Researcher: The target is a threonyl-tRNA synthetase editing domain-containing protein from Nocardia, possibly just one domain of it: MRILSSRCRKFVYTVTTPSPAAVDLDPLSIGTVNRFDECLFLMVGAEREDVRLGSRPVKVIRRTMTKTAAQCVVINGFSHLAHPCDRPHAETALDVLQTLTAALQGRGISVHLMPFGWNKRWTAEVLDGEWEQRVDYLTPSPLSSQHAAGPTSPMRHHAPI

The starting design is an 88-residue minibinder: PLNLKPPKSFDGFYYVDELDYIIQAFLALRREAAAAGEPDAYTAEDLLAELEAAGISIDEAIEYLDGDEPSPEDAEIERELRELRRSL

In silico complex, binder last:
Amino acid sequence: MRILSSRCRKFVYTVTTPSPAAVDLDPLSIGTVNRFDECLFLMVGAEREDVRLGSRPVKVIRRTMTKTAAQCVVINGFSHLAHPCDRPHAETALDVLQTLTAALQGRGISVHLMPFGWNKRWTAEVLDGEWEQRVDYLTPSPLSSQHAAGPTSPMRHHAPI
Amino acid sequence: PLNLKPPKSFDGFYYVDELDYIIQAFLALRREAAAAGEPDAYTAEDLLAELEAAGISIDEAIEYLDGDEPSPEDAEIERELRELRRSL
């Protein structure tokens, strides 16, 4: 799983057009303005083996919320963020995002999952700082196997341990 | 030192949460050592030294591991860190 985090003072989006993988939406919600204040905006690239991550994505997101004082989470599924070799089918990507959303909500976090497979227009007032703009790479393990992976690995390696 | 710090991304576009990375790299080393017949090769003190070298406190590591349906390995290392903290 790859997570691009942006701490926003304000985040605003609308859904525009469906892709072939789009979930069903109420027609009245199309073009409706959605507004969020003091949020952690997440672009999430689901990867094929993400079921093996357990609670690690929740832990990383909570840590980022604590470091940035975010009040809620807004999740956008973004398949092109995923490593090309690990990109799952749309149904698997949706399941990963729904499982993540439910897990965060089960911990009392205010979470909004943006409509999967819909094109969006959005604007954000992104804050600066050490934690406010981050990328996280979560892989099932072993991380030593990833360190030995070729130049296409998202992680750079030195000599293996 | 075990040198468990995450590599920088290529050209600086990507960052990794050092806490999750260090824990998973440490657990991978423990699995390899256990498979080699050396289950005690890497201790909670070794993990704490790597975390502190990355500017991460023992309290941050314990909070990160706490709660949220931990794996058996996460629960074990959390217990070991809590015991180590009580000895400090």
């Amino acid at each position: 799983m790859r997570i691009l985090s942006s701490r926003c003072r304000k985040f605003v989006y609308t859904v525009t057009t469906p892709s072939p993988a789009a979930v069903d939406l109420d027609p009245l919600s199309i073009g409706t303005v959605n507004r969020f204040d003091e949020c952690l905006f997440l672009m999430v690239g689901a990867e094929r083996e993400d079921v093996r991550l357990g609670s690690r994505p929740v832990k990383v997101i909570r840590r980022t919320m604590t470091k940035t004082a975010a009040q809620c989470v807004v999740i956008n599924g973004f398949s092109h963020l995923a490593h090309p070799c690990d990109r799952p089918h749309a149904e698997t990507a949706l399941d990963v995002l729904q499982t993540l959303t439910a897990a965060l909500q089960g911990r009392g976090i205010s979470v909004h999952l943006m409509p999967f497979g819909w094109n969006k227009r959005w604007t954000a007032e992104v804050l600066d700082g050490e934690w406010e703009q981050r990328v996280d790479y979560l892989t099932p393990s072993p991380l030593s196997s990833q360190h030995a992976a070729g130049p296409t690995s998202p992680m750079r390696h030195h000599a293996p341990i | 030192p075990l040198n468990l710090k995450p590599p920088k991304s290529f050209d600086g576009f990507y960052y990794v949460d050092e806490l999750d990375y260090i824990i998973q790299a440490f657990l991978a080393l423990r699995r390899e050592a256990a498979a080699a017949g050396e289950p005690d090769a890497y201790t909670a003190e070794d993990l704490l030294a790597e975390l502190e070298a990355a500017g991460i406190s023992i309290d941050e590591a314990i909070e990160y591991l706490d709660g949220d349906e931990p794996s058996p390995e996460d629960a074990e290392i959390e217990r070991e860190l809590r015991e180590l903290r009580r000895s400090l």

How does it sit?

Modeller: Every structure and binding effect here is a computed prediction, not an experimental measurement. The binder lies across a positively charged helical face and a neighbouring strand. Binder D20, D17, E60, D68 and D74 form salt bridges with target R56, K59, R62, R63, K67 and R107, while binder Y64 rests on target K59, V60 and R63. Binder Y14 and V16 line the strand at target V135 and Y137. This design is our reference until a candidate outranks it.

Researcher: What about I56E/E60Y? Binder I56 has no steady target contact, and E60 pairs with target R63 and K67.

Modeller: It ranks far worse, and the model cannot place it confidently. Tyrosine gives up the charge that complements two basic side chains, a plausible cause, though I56E may contribute.

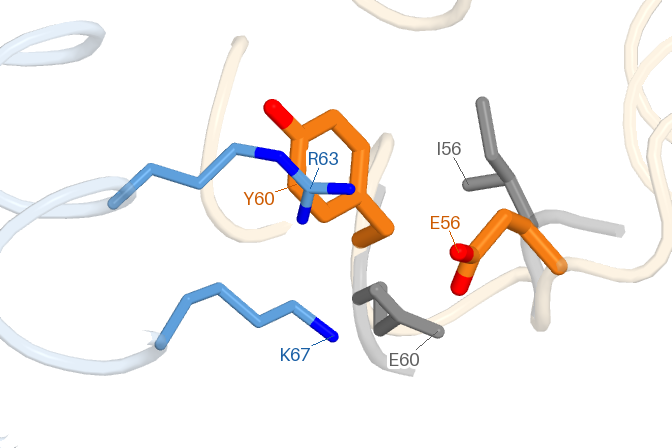
I56E/E60Y laid onto the earlier pose near target R63 and K67, with old side chains gray, new ones orange and target residues blue. The close-ups each come from a single predicted structure, whose polar contacts are dashed; only those that persist from model to model count as bonds in the text.

Researcher: And D20N/Q24F? D20 forms a salt bridge with target R56 and touches V60; Q24 also leans on that arginine.

Modeller: This candidate is less likely to bind, by the model, and has no reliable pose. Both partners of target R56 change, and neutral asparagine cannot keep the salt bridge, which may matter.

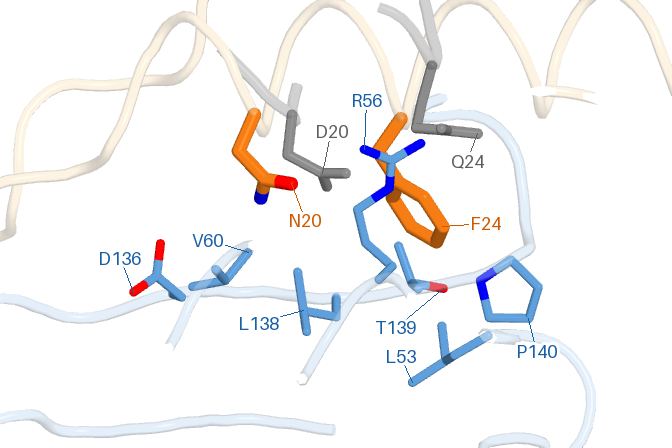
D20N/Q24F near target R56, V60 and L138.

Researcher: L19F/E69A changes a leucine lying against target R63 and a loop glutamate with no lasting contact.

Modeller: The pair is predicted to weaken binding, and the placement becomes uncertain. A ring may crowd the arginine, or losing an acid may reduce attraction to this basic face.

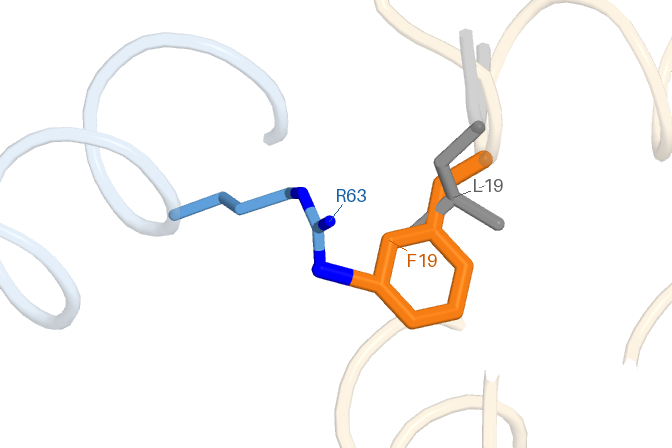
L19F beside target R63.

Researcher: How about L19W/Y21K? L19 contacts target R63, and Y21 contacts target L143.

Modeller: It ranks far worse, with no dependable pose. Tryptophan adds still more bulk at binder position 19, while lysine replaces an aromatic contact with a positive charge. Either could be responsible.

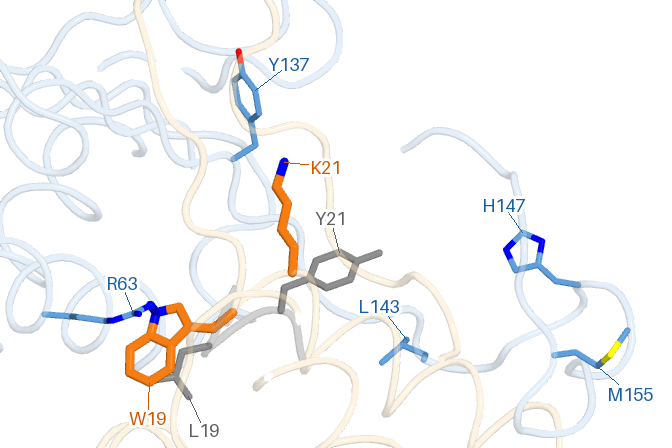
L19W/Y21K near target R63, Y137 and L143.

Researcher: In R31I/D74R, R31 has no steady contact and D74 is paired with target K59.

Modeller: The ranking is essentially unchanged, so the reference stays. I31 makes no contact either. R74 lies against target R56, close to the like charges of R56 and K59, and the pose shifts, bringing binder Y14 onto target R134. The D74 salt bridge seems dispensable.

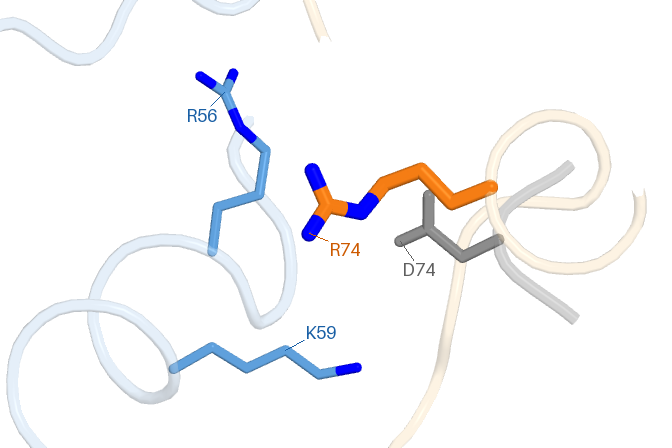
D74R near target R56 and K59.

Researcher: What does D11N/A25R do? Neither original residue touches the target consistently.

Modeller: It is predicted to strengthen binding and becomes the reference. N11 stays out of contact, but R25 reaches target P142. In a shifted pose, binder Y15 takes over target V135 from Y14 and forms a backbone-to-backbone hydrogen bond with target Y137, while D17 gains target V60. The longer reach and new strand pairing may help, though neither mutation is isolated.

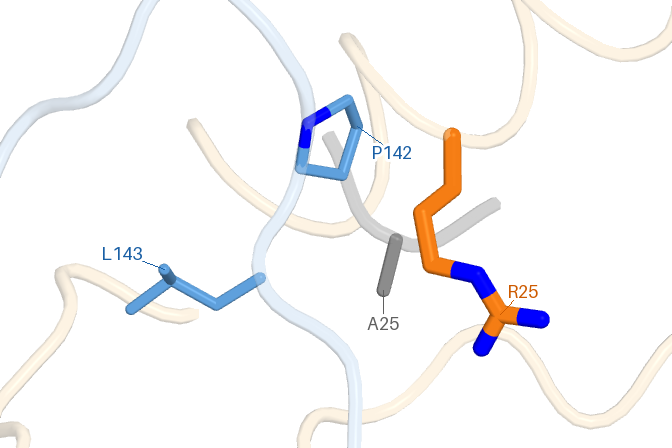
A25R near target P142 and L143.

Researcher: On that background, L2I/D20E? L2 has no regular contact; D20 still meets target R56 and V60.

Modeller: Binding is far less likely, by the model, and no pose is convincing. Glutamate keeps the charge but is one carbon longer, so reach may matter here too, if L2I is not the cause.

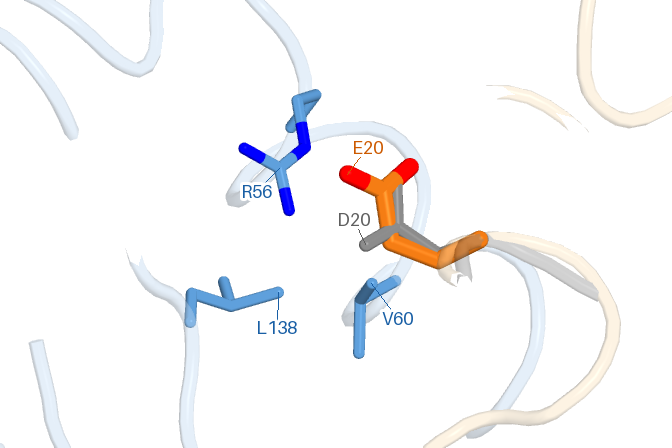
D20E laid onto the earlier pose near target R56, V60 and L138.

Researcher: D20W/D68Y replaces that same partner of target R56 and V60, plus D68, which now only grazes target G106 and R107.

Modeller: It ranks far worse and cannot be placed reliably. Two acids facing a basic surface become bulky rings. The asparagine, glutamate and tryptophan results together suggest that binder position 20 needs a short acid, although each comes with another mutation.

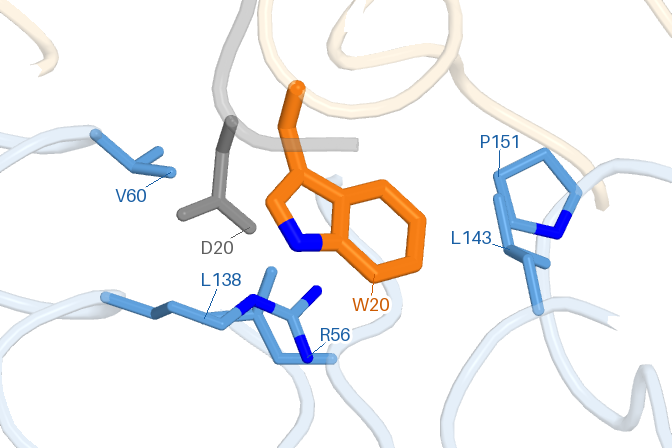
D20W near target R56, V60 and L138.

Researcher: Consider Y14L/D66E. Y14 now lies against target Y137, L143, H147 and A148, hydrogen bonding to the H147 backbone. D66 brushes target R62 and R107.

Modeller: These mutations are predicted to weaken binding. L14 contacts target V135, and E66 has no steady partner. The binder shifts: A28 reaches target L143, V16 bonds to target R134, and Y15 switches its backbone pairing from target Y137 to V135. That altered strand alignment may be the cost.

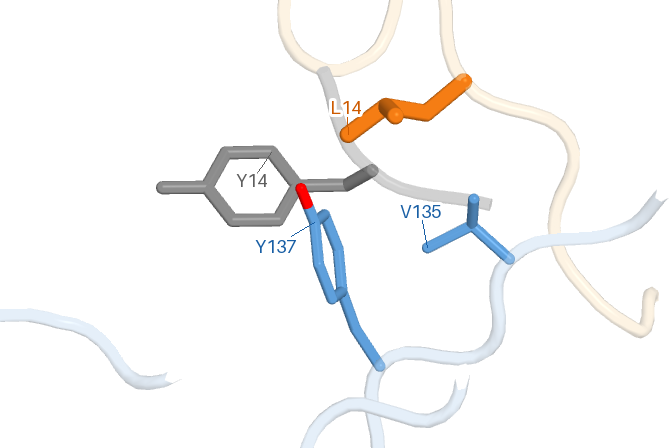
Y14L near target V135 and Y137, with the old binder laid onto the new pose.

Researcher: And E63D/G67S? Binder E63 lightly touches target T66, and binder G67 lightly touches target R107.

Modeller: It ranks about level with the reference, which stays. D63 skims target R62, and S67 skims target S55, K59 and R107. Binder D68 regains its salt bridge with R107 without evident benefit. These positions look peripheral.

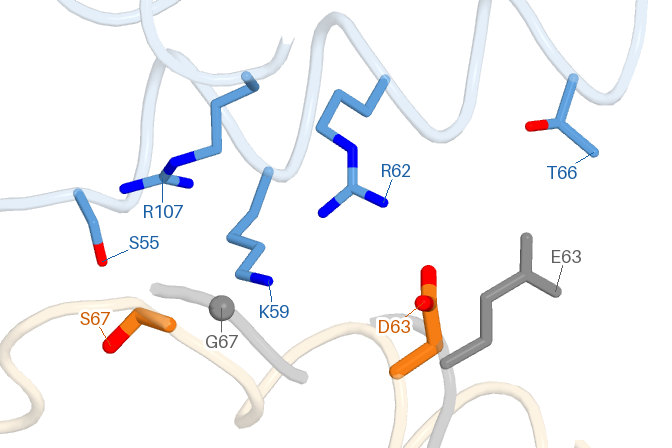
E63D/G67S near target S55, K59, R62, T66 and R107.

Researcher: Y14G/D74L removes the tyrosine against target Y137, L143, H147 and A148, and the acid paired with target K59.

Modeller: This candidate is more likely to bind, by the model, and is the new reference. G14 just brushes target Y137, and L74 makes only glancing contact with target S55 and K59. Binder E69 now hydrogen bonds to S55 and takes over the K59 salt bridge. That replacement may help, as may glycine's flexibility beside the strand.

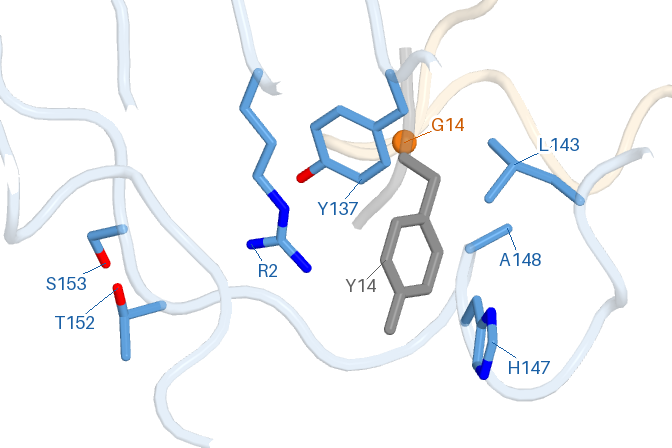
Y14G near target Y137, L143, H147 and A148.

Researcher: What about G14Y/R82E? G14 has that faint contact with target Y137, and R82 has no steady one.

Modeller: It ranks worse. The pose moves, the restored tyrosine merely grazes target V135 and Y137, and E82 finds no partner. This fits a preference for glycine at binder position 14, though R82E clouds the comparison.

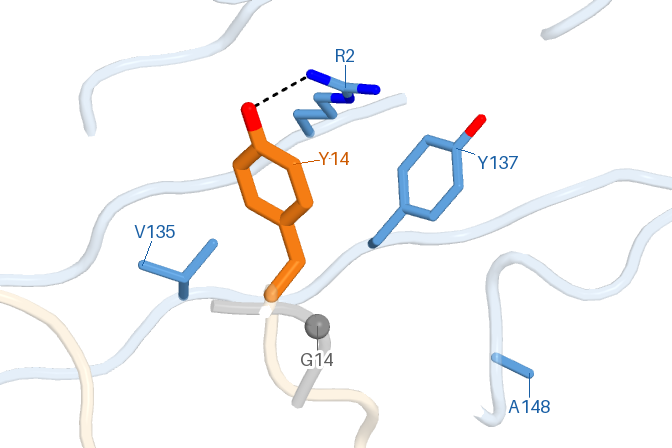
G14Y near target V135, Y137 and A148.

Researcher: In V16I/Y21L, V16 rests on target L143, while Y21 touches target P142 and hydrogen bonds to the L143 backbone.

Modeller: The pair is predicted to weaken binding greatly. I16 hardly reaches target R134, and L21 loses contact. As the binder shifts, Y15 loses its backbone bond to target Y137 and D17 its bond to target D136, despite new contacts with target R134, R63 and W131. Leucine lacks tyrosine's reach and hydroxyl, and the extra bulk at 16 may unsettle the strand pairing.

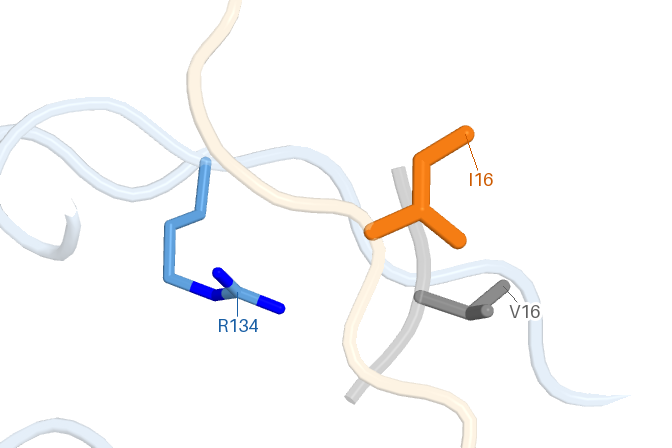
V16I near target R134, with the old binder laid onto the new pose.

Researcher: D17E/E69L? D17 touches target V60, pairs with R63, and bonds through its backbone to D136 despite their like charges. E69 holds target S55 and K59.

Modeller: It is much less likely to bind, by the model, with no trustworthy pose. Leucine can make neither of E69's polar interactions, and a longer acid at 17 may fit poorly between target R63 and D136.

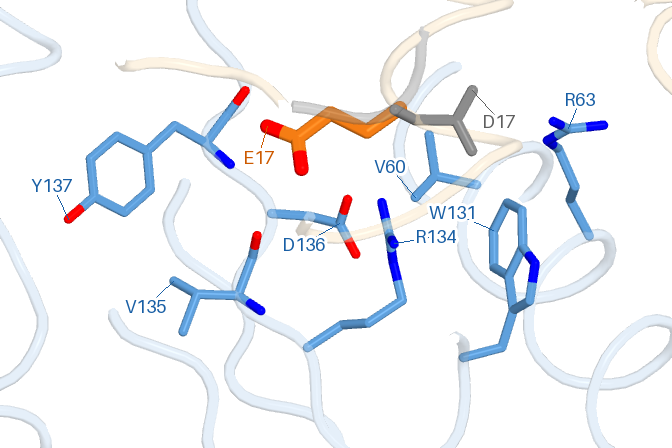
D17E laid onto the earlier pose near target V60, R63 and D136.

Researcher: How does V16I/L19M fare, with V16 on target L143 and L19 on target R63?

Modeller: It ranks far worse. M19 keeps the R63 contact, but the pose shifts and the I16 backbone bonds to target R134. Binder Y15 loses target Y137, and R25 loses target P142. Both V16I candidates break that same Y15 pairing, which casts suspicion on isoleucine.

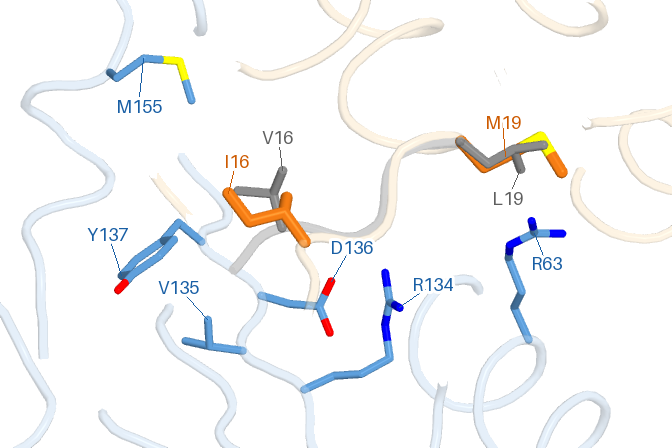
V16I/L19M near target R63, R134 and Y137, with the old binder laid onto the new pose.

Researcher: And F13A/Q24W? The F13 backbone hydrogen bonds to target Y137, and Q24 leans on target R56.

Modeller: The model predicts much weaker binding. A13 loses contact, while W24 spreads over target R56, P140, S141 and P142. Broader contact does not rescue it. Phenylalanine may support the binder's shape near the strand, or position 24 may suit aromatic rings poorly, consistent with Q24F.

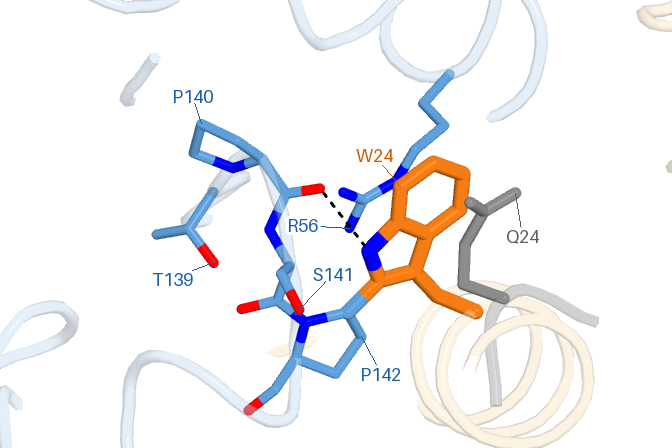
Q24W near target R56, P140, S141 and P142.

Researcher: L19V/D68P alters the leucine on target R63 and the aspartate just brushing target R107.

Modeller: It ranks better and takes over as the reference. V19 still touches target R63, binder D17 now also packs against that arginine, and the P68 backbone hydrogen bonds to target R107. Valine may leave room that phenylalanine, tryptophan and methionine do not, and proline may steady the loop. Their shares cannot be separated.

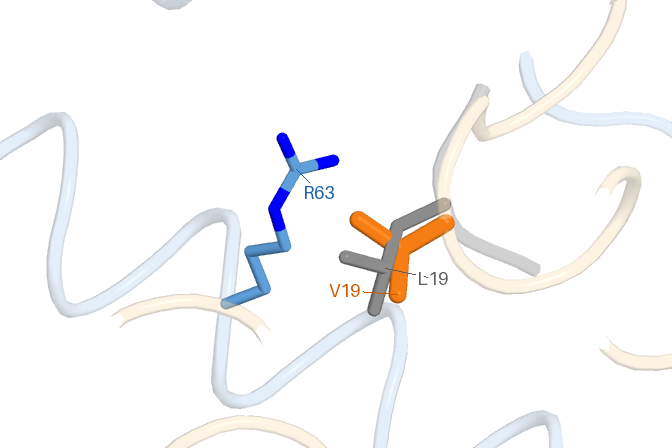
L19V beside target R63.

Researcher: What of E50A/S71D? Neither residue has a steady target contact.

Modeller: It is predicted to strengthen binding and becomes the reference. Neither new residue engages the target, so the contacts do not explain the gain.

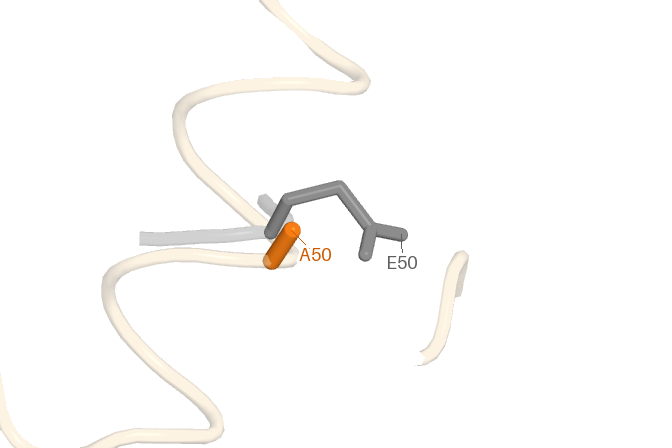
E50A, with no target residue near enough to be drawn.

Researcher: Which design is best overall?

Modeller: That one, carrying D11N/Y14G/L19V/A25R/E50A/D68P/S71D/D74L. It ranks far better than the start and has a confidently predicted interface. Its sequence is: PLNLKPPKSFNGFGYVDEVDYIIQRFLALRREAAAAGEPDAYTAEDLLAALEAAGISIDEAIEYLDGPEPDPELAEIERELRELRRSL

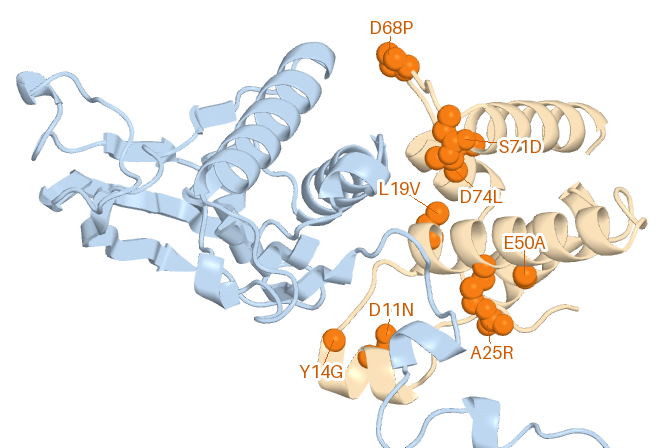
The whole final complex, with the target pale blue, the binder pale orange and side chains that differ from the start as orange spheres.

Researcher: So what does this target want from a binder?

Modeller: The predictions favor well-placed acids against its basic face: binder D20 for target R56, D17 and E60 for R63, E60 also for K67, E18 for R63 and R134, and E69 for K59 and the hydroxyl of S55. Around them, binder Y64 covers target K59, V60 and R63, a compact V19 touches R63, Q24 meets R56, and Y21 meets L143.

Backbone hydrogen bonds carry the rest: binder Y15 to target Y137, D17 to D136, D66 to R62 and R107, and P68 to R107. Glycine at 14 and valine at 16 appear to suit the strand pairing.

The predictions disfavor lengthening the aspartates at 17 and 20, removing the acids at 20, 60 or 69, enlarging 16 or 19, putting aromatic rings at 24, and replacing F13 or Y21. Because the mutations come in pairs, each single-position preference remains an inference.